# Designing a minibinder against a pyridoxamine 5'-phosphate oxidase-like protein

The target is a pyridoxamine 5'-phosphate oxidase-like protein from Labedaea rhizosphaerae.

Target sequence: MLAKTEMADLPAAECYRLLRSLSIGRLVFTEDALPSIRLVNYQLVRGEVVLRLGPSRWVSRLDGAVVAFEADQVDEQTHTGWSVIATGRARIETDIDRLAELLSPMTRPWAPGRRDTVLCIDVQTITGLGIKIAA

Starting binder sequence: STRAEVYERLASMLRAGASADELLAALREAAARVDDPDLRDMLALVEGVEMIHSSRDGPFRDRILRQVFRALAGVEMTPEEKRELRAQ

The two are predicted to dock like this:
């Protein structure tokens, strides 16, 4: 007997809870009129998705841009899991006091400066979908 | 024609039960017809999400994409929901 699955829309609070449980997701943005996807380390800080990225030209172009962020955990054998997608406007954080506040939850010694770019996504929409095996 | 009309058509299609493929086709047509960078950005973002899920089970892919269309076409977190999450 094949197992049945059941899909459910996740409320925003559950979406944020799931995002807080992981540290790797996917940043989706427009590059040269095409979608681009980068695997990124992230942390959820005060309702924002905070990314610590190496310096690069594509990162510098994201200041002020609308982006999407996706994180998921799906088991292809059981067909269970979830996916959460947030959209919002990205900004590069440059304020030293703000950077100190944002980076302290990441448990890394931080040194303000040019080594990493901190990109913050101000989440404007958040949606999620869960799949579980029905009894 | 205008961006607002495109968003309203997508919302109407969602209420009528349109599939993600039908919504994508409509958005592609609108982005080609209306020279609006916001529509082009919306299309790129939805296509990027589609690419992430392209190998998934068809019903999962369809529902996650329809959720994204719903969110982008007119549903945002309320200020109360944002305040609640920021307090955690």
């Amino acid at each position: 007997m094949l197992a049945k699955t059941e899909m459910a829309d996740l409320p925003a609070a559950e979406c944020y809870r799931l995002l807080r449980s992981l540290s790797i997701g996917r940043l989706v943005f427009t590059e040269d009129a095409l979608p681009s996807i980068r695997l990124v380390n992230y942390q959820l800080v005060r309702g924002e998705v905070v990314l610590r990225l190496g310096p690069s030209r594509w990162v510098s172009r994201l200041d002020g841009a609308v982006v999407a962020f996706e994180a998921d955990q799906v088991d292809e054998q059981t067909h269970t899991g979830w996916s959460v997608i947030a959209t919002g406007r990205a900004r590069i954080e440059t304020d030293i006091d703000r950077l100190a506040e944002l980076l302290s939850p990441m448990t890394r010694p931080w040194a303000p400066g040019r080594r990493d770019t901190v990109l913050c996504i101000d989440v404007q929409t958040i949606t999620g979908l869960g799949i579980k095996i029905a009894a | 024609s205008t961006r607002a009309e495109v968003y309203e058509r997508l919302a109407s299609m969602l209420r009528a039960g349109a599939s993600a493929d039908e919504l994508l086709a409509a958005l592609r047509e609108a982005a080609a017809r209306v020279d609006d960078p916001d529509l082009r950005d919306m299309l790129a973002l939805v296509e990027g999400v589609e690419m992430i899920h392209s190998s998934r089970d068809g019903p999962f892919r369809d529902r996650i994409l329809r959720q994204v269309f719903r969110a982008l076409a007119g549903v945002e977190m309320t200020p109360e929901e944002k305040r609640e999450l920021r307090a955690q």

All structures and binding outcomes here are computed predictions, with no affinity measurements behind them.

## Round 1

The binder mutations are glycine 48 to tryptophan, proline 59 to tyrosine and methionine 77 to tyrosine. The original residues only graze the target: Gly48 at Val28, Pro35 and Ile37, Pro59 at Met7, and Met77 at Val123, Gln124 and Ile126.

The combination is predicted to be strongly deleterious. No reliable complex emerges, possibly because tryptophan cannot fit where helix 3 passes close to the target, though either tyrosine could contribute.

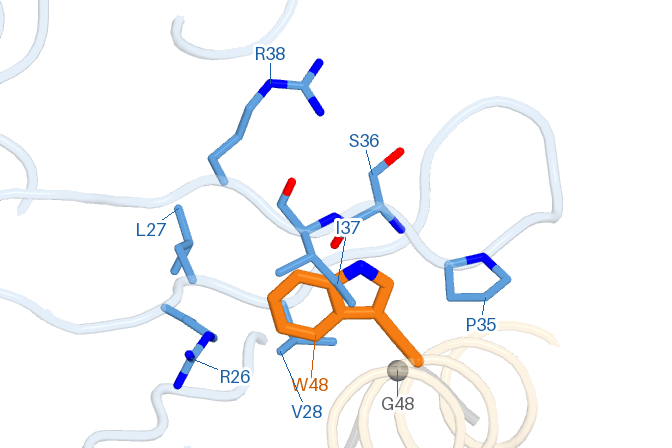
Glycine 48 to tryptophan, overlaid on the parent's pose near target Val28, Pro35 and Ile37, with the old residue gray, the new one orange and the target's residues blue. Here and below, any dashes link polar atoms that lie close in one sampled model; the text goes by what most predictions agree on, which may be fewer bonds.

## Round 2

Binder arginine 63 changes to histidine. From helix 4, the arginine forms a salt bridge with target Asp9, lies against Met7 and Leu129, and hydrogen-bonds to the Met7 backbone.

This variant is a poorer predicted binder than the parent sequence. His63 keeps Leu129 and hydrogen-bonds to Asp9 but loses Met7, while binder Gln67 loses its bond to the target Gly128 backbone. A shorter, mostly uncharged side chain probably replaces arginine only in part.

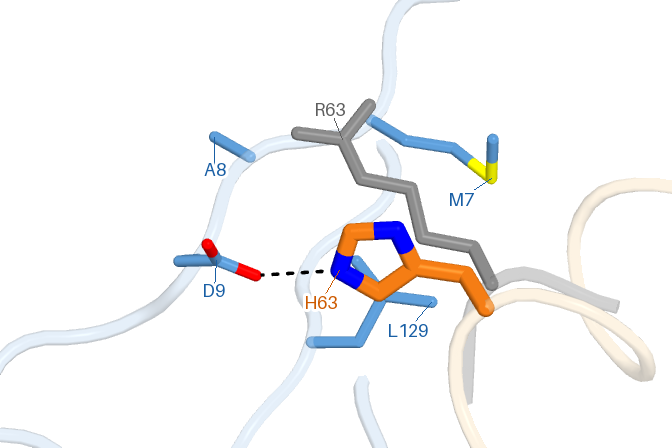
Arginine 63 to histidine, beside target Met7, Asp9 and Leu129.

## Round 3

The mutation is leucine 45 to asparagine, in binder helix 3. The leucine nestles among target Val28, Phe29, Val66 and Val67.

Predicted binding is much poorer, and the binder can no longer be placed with confidence. Burying a polar amide in this hydrophobic patch likely costs it its bonds to water with little in return.

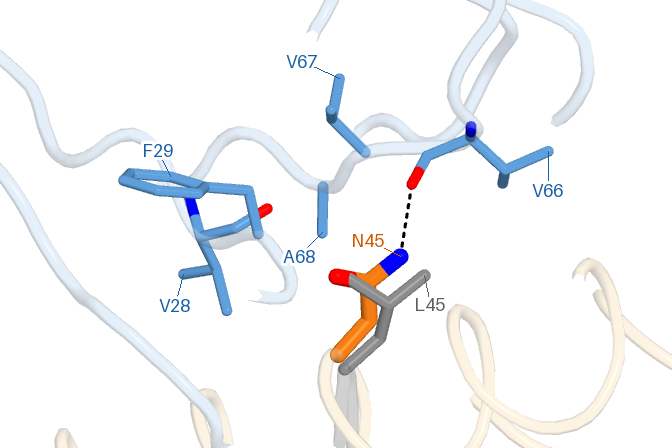
Leucine 45 to asparagine, with target Val28, Phe29, Val66 and Val67.

## Round 4

Binder helix 3 takes alanine 44 to isoleucine, leucine 45 to phenylalanine and histidine 53 to phenylalanine. Ala44 touches target Thr30 and Pro35, Leu45 occupies the patch around target Val28, and His53 hydrogen-bonds to target Ser83.

The result is a far poorer predicted binder, with no dependable pose. Larger side chains may hold the helix off the target, but their effects cannot be separated.

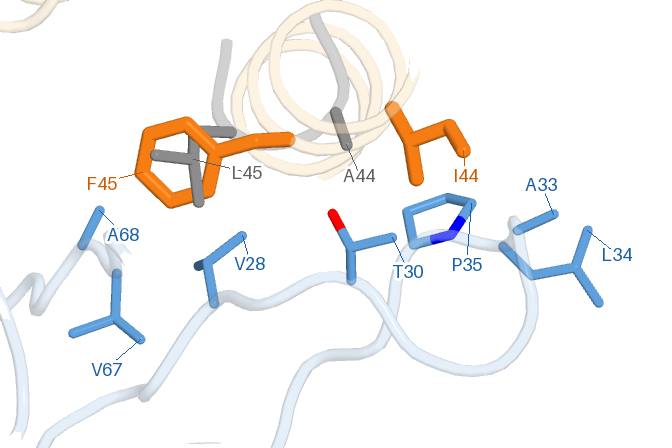
Leucine 45 to phenylalanine and alanine 44 to isoleucine, near target Val28, Thr30, Pro35 and Val67.

## Round 5

This round changes binder arginine 56 to aspartate, arginine 70 to lysine and arginine 86 to lysine. Loop residue Arg56 pairs with target Asp72 and touches Val74, Arg70 in helix 4 has no lasting contact, and Arg86 in helix 5 pairs with target Asp122.

Together they are predicted to be highly deleterious. The binding mode becomes uncertain. Repulsion between the new aspartate and target Asp72 is a plausible cause, though it is not tested alone.

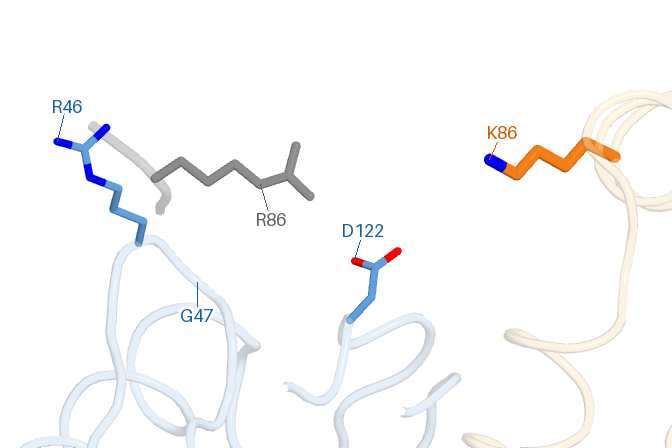
Arginine 86 to lysine, overlaid on the parent's pose beside target Arg46, Gly47 and Asp122.

## Round 6

The binder receives alanine 44 to glycine, leucine 45 to phenylalanine and arginine 63 to leucine. In the parent sequence, Ala44 meets target Thr30 and Pro35, Leu45 the hydrophobic patch, and Arg63 target Met7, Asp9 and Leu129.

A much poorer predicted binder results, without a trustworthy model of the complex. Glycine may loosen the helix, phenylalanine may crowd the patch, and leucine cannot form a salt bridge.

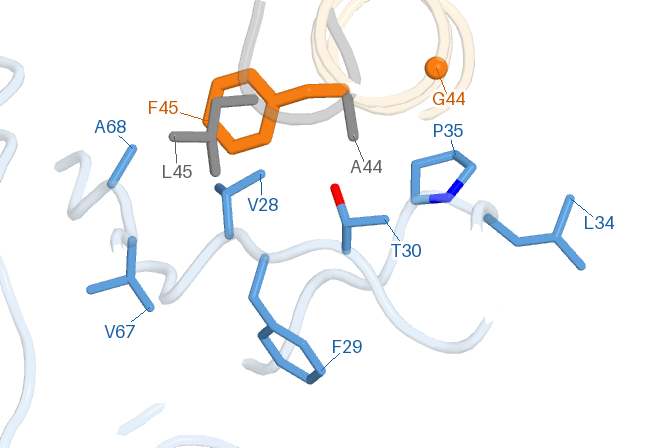
Leucine 45 to phenylalanine and alanine 44 to glycine, near target Val28, Phe29, Thr30 and Pro35.

## Round 7

Binder valine 49 changes to isoleucine. This helix 3 valine rests against target Ile85.

The mutation is predicted to be strongly beneficial, and the variant becomes the parent sequence. Ile49 retains Ile85 and also reaches target Ala68. Its extra carbon probably fills a small hydrophobic gap over the target's strands.

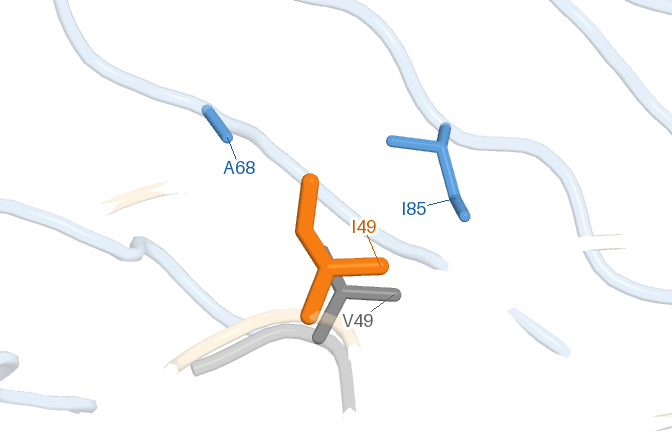
Valine 49 to isoleucine, with target Ala68 and Ile85.

## Round 8

The binder mutations are isoleucine 52 to leucine, phenylalanine 60 to histidine and alanine 71 to asparagine. Ile52 in helix 3 contacts target Arg26, Ile37 and Glu70. In helix 4, Phe60 sits among target Met7, Ser83, Leu129 and Ile131, and Ala71 touches target Thr125.

Predicted binding is far poorer than for the parent sequence, and no convincing pose is found. A polar ring in the largely hydrophobic Phe60 site is one suspect, but the other mutations may matter too.

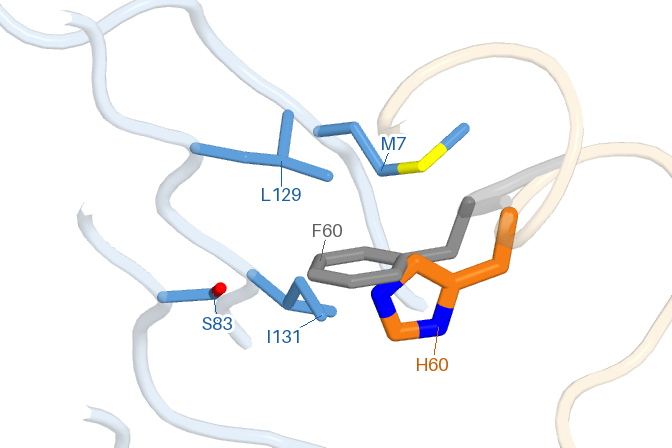
Phenylalanine 60 to histidine, among target Met7, Ser83, Leu129 and Ile131.

## Round 9

Binder leucine 45, which contacts target Val28, Phe29, Val66 and Val67, changes to isoleucine.

The swap is predicted to be neutral, so leucine stays. Ile45 loses Val66 but keeps the rest. Set against asparagine, this suggests that the patch needs an aliphatic group of about this size and tolerates different branching.

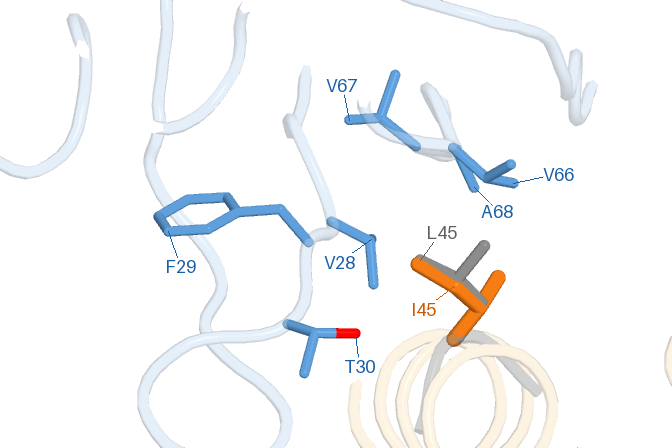
Leucine 45 to isoleucine, with target Val28, Phe29, Val66 and Val67.

## Round 10

The mutation is binder histidine 53 to asparagine. The histidine leans on target Glu70 and hydrogen-bonds to Ser83.

This is predicted to be deleterious. Asn53 makes no persistent contact with the target, probably because its amide falls short of Ser83.

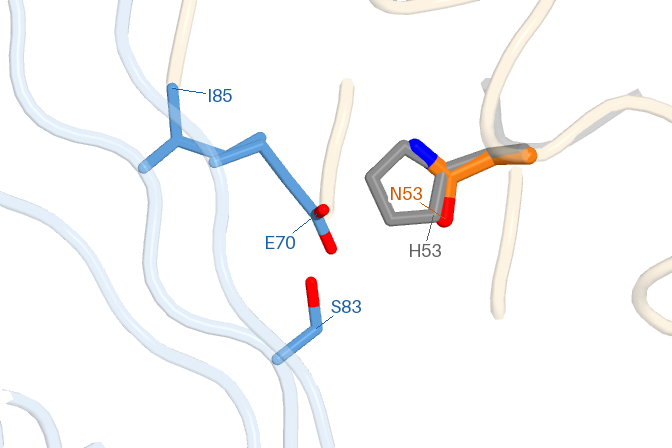
Histidine 53 to asparagine, near target Glu70, Ser83 and Ile85.

## Round 11

Binder phenylalanine 60 changes to tyrosine. The original ring is surrounded by target Met7, Ser83, Leu129 and Ile131.

Tyrosine gives a poorer predicted binder. It keeps only Met7 and Ile131, and binder Ile64 loses contact with target Ile85. The added hydroxyl seems to displace the ring and disturb nearby packing.

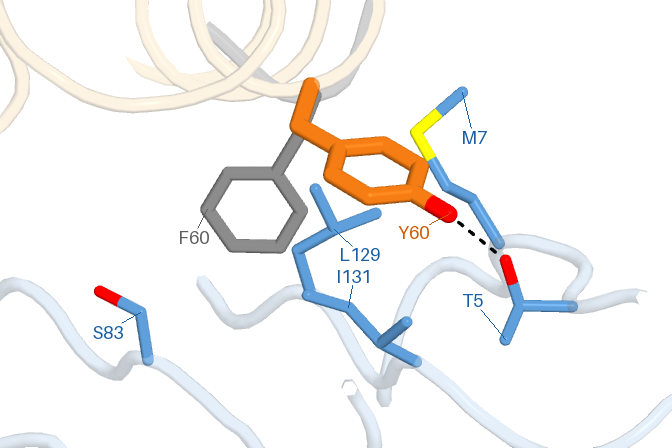
Phenylalanine 60 to tyrosine, among target Met7, Ser83, Leu129 and Ile131.

## Round 12

This round combines binder aspartate 41 to threonine, histidine 53 to glutamine and alanine 71 to serine. Asp41 in helix 3 brushes target Thr30, His53 contacts target Glu70 and Ser83, and Ala71 meets target Thr125.

The set is predicted to be beneficial, and all three mutations enter the parent sequence. Thr41 lightly touches target Thr30 and Val66, Gln53 keeps the Ser83 hydrogen bond without the Glu70 contact, and Ser71 stays on Thr125. Binder Gln67 trades a hydrogen bond to target Asp9 for one to Thr127. Glutamine apparently has the reach that asparagine lacks, but the gain cannot be assigned to any one mutation.

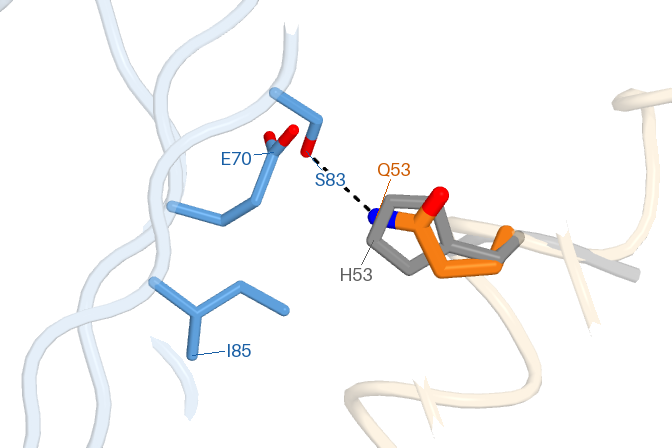
Histidine 53 to glutamine, near target Glu70, Ser83 and Ile85.

## Round 13

The binder takes glycine 48 to glutamine, arginine 86 to histidine and glutamine 88 to methionine. Gly48 skims target Val28, Pro35 and Ile37. Arg86 lies against target Arg46 and Gly47 while pairing with Asp122, and the terminal Gln88 grazes target Ala13 and Arg20.

These mutations are predicted to be severely deleterious, leaving no reliable pose. As in round 1, position 48 may lack room for a large side chain, although losing the Arg86 salt bridge could also be responsible.

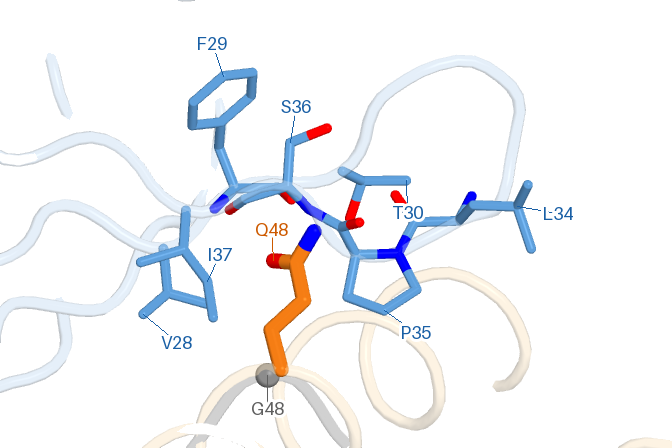
Glycine 48 to glutamine, overlaid on the parent's pose near target Val28, Pro35 and Ile37.

## Round 14

The binder mutations are methionine 42 to isoleucine, glutamine 53 to phenylalanine and lysine 82 to glutamate. Met42 in helix 3 has no regular target contact, Gln53 bonds to target Ser83, and Lys82 in helix 5 just reaches target Val123 and Gln124.

The variant is a poorer predicted binder. Phe53 lies against target Glu70, Ser83 and Ile85, while Ile42 and Glu82 make no stable contact. Binder Ile52 loses target Ile37, and binder Ile64 exchanges target Ser83 for Gly128. The ring's packing may not repay the lost hydrogen bond, though its effect is not isolated.

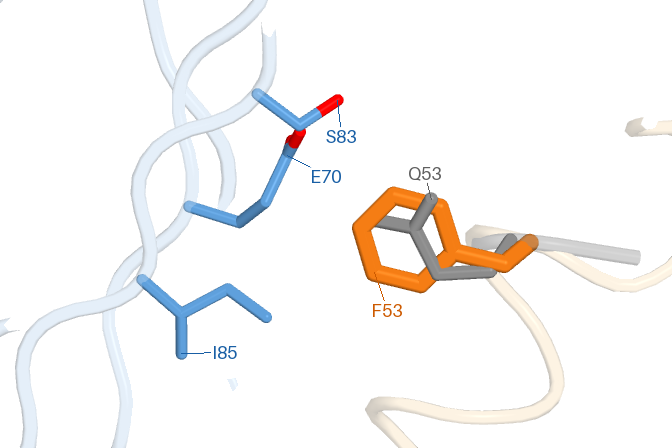
Glutamine 53 to phenylalanine, near target Glu70, Ser83 and Ile85.

## Round 15

Binder arginine 63 changes to alanine. The arginine contacts target Met7 and Leu129 and forms the salt bridge with Asp9.

Alanine is predicted to be strongly deleterious. It still touches Met7 and Leu129, but the salt bridge is gone, and binder Arg56 now lies near the like-charged target Arg26. New contacts from binder Ile64 to target Gly128 and from binder Gln67 to Asp9 do not compensate. Pairing with Asp9 probably matters most, which fits the milder loss with histidine and its hydrogen bond.

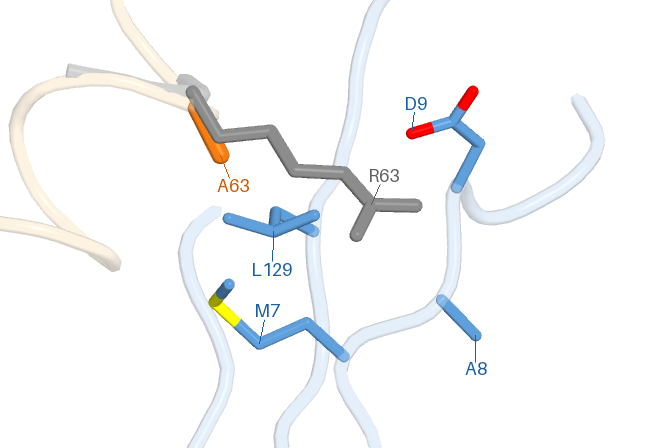
Arginine 63 to alanine, beside target Met7, Asp9 and Leu129.

## Round 16

The binder receives isoleucine 52 to valine, proline 59 to isoleucine and glutamate 76 to phenylalanine. Ile52 contacts target Arg26, Ile37 and Glu70, Pro59 in helix 4 grazes target Met7, and loop residue Glu76 has no consistent partner on the target.

This is a much poorer predicted binder. Val52 keeps the same partners, Ile59 meets Met7 and Phe76 reaches target Val66. Binder Ile49, Met51 and Arg63 gain contacts with target Val28, Pro35 and the Met7 backbone, respectively, while binder Gln67 loses its hydrogen bond to target Thr127. The contacts do not explain so large a decline.

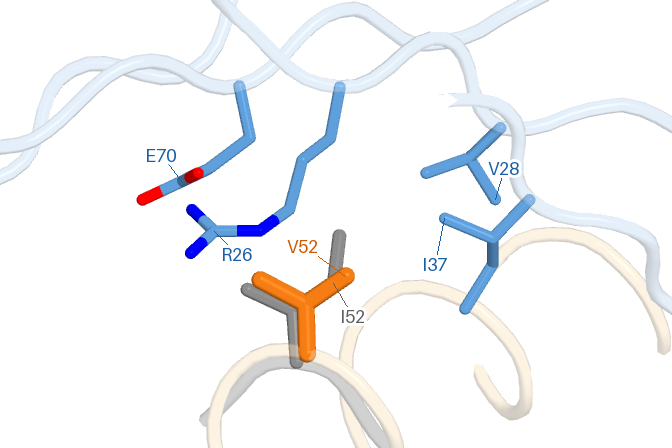
Isoleucine 52 to valine, with target Arg26, Val28, Ile37 and Glu70.

## Round 17

The mutation is leucine 24 to arginine, in binder helix 2, where the leucine makes no sustained target contact.

It is predicted to be neutral and is not carried forward. The arginine also stays clear of the target, which likely explains the lack of effect.

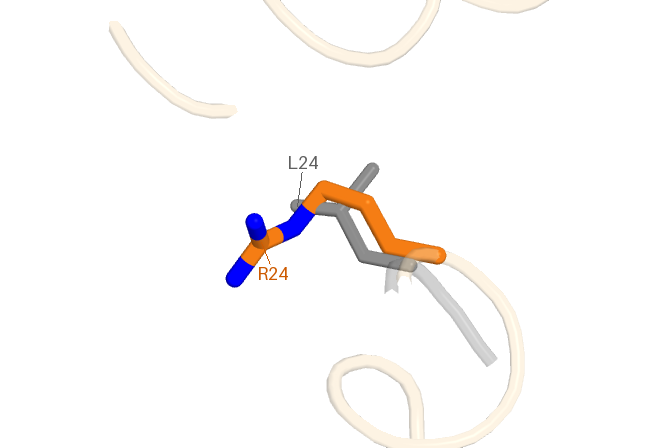
Leucine 24 to arginine, with no target residue near enough to show.

## Round 18

Binder glutamine 67 changes to arginine. From helix 4, the glutamine rests on target Thr127 and hydrogen-bonds to it and to the Gly128 backbone.

Predicted binding is essentially unchanged, and the parent sequence stands. Arg67 keeps the Thr127 hydrogen bond and forms a salt bridge with target Asp9, but loses the backbone bond. Gain and loss may roughly cancel.

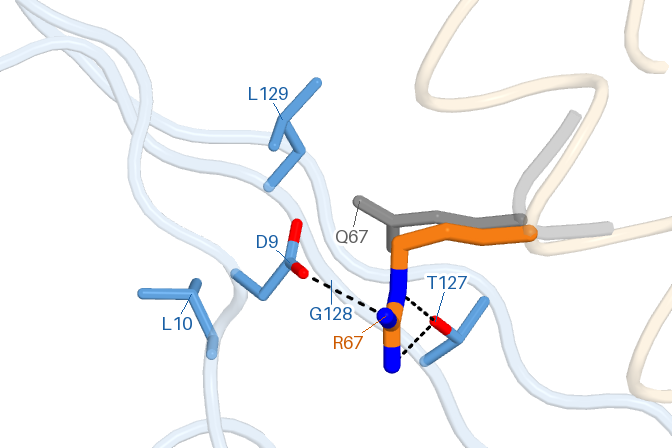
Glutamine 67 to arginine, beside target Asp9, Thr127 and Gly128.

## Final design and what the target favors

The best design is the one from round 12. It carries valine 49 to isoleucine, aspartate 41 to threonine, histidine 53 to glutamine and alanine 71 to serine, and is a far better predicted binder than the start, with a confidently modelled interface.

Final binder sequence: STRAEVYERLASMLRAGASADELLAALREAAARVDDPDLRTMLALVEGIEMIQSSRDGPFRDRILRQVFRSLAGVEMTPEEKRELRAQ

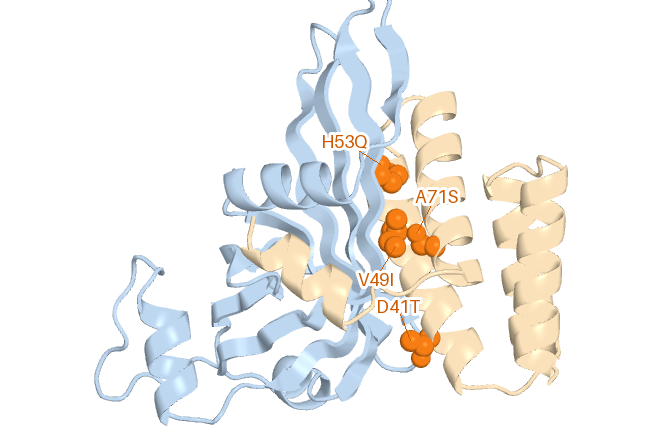
The final complex, with the target pale blue, the binder pale orange and side chains that differ from the start as orange spheres.

The predictions favor closely fitted hydrophobic side chains on binder helices 3 and 4, laid across the target's strands. Position 45 takes leucine or isoleucine. Isoleucine at 49, spanning target Ala68 and Ile85, gives the clearest gain, and phenylalanine is preferred to tyrosine at 60. Binder Ala44, Met51, Ile52, Ile64 and Val68 add packing, though none is tested alone.

Around this core, the predictions favor polar side chains long enough to reach their partners: arginine at 63 for target Asp9, glutamine or histidine at 53 for target Ser83, and glutamine or arginine at 67 for target Thr127. The salt bridges from binder Arg56 and Arg86 to target Asp72 and Asp122 also look worth keeping, on evidence from combined mutations only.

The predictions disfavor a polar residue at binder position 45, a hydroxyl on the ring at 60, and shorter side chains at 53 or 63. Less certainly, they disfavor bulk at 44, 45 and 48 and a negative charge at 56. Extra contacts alone do not ensure a better predicted binder.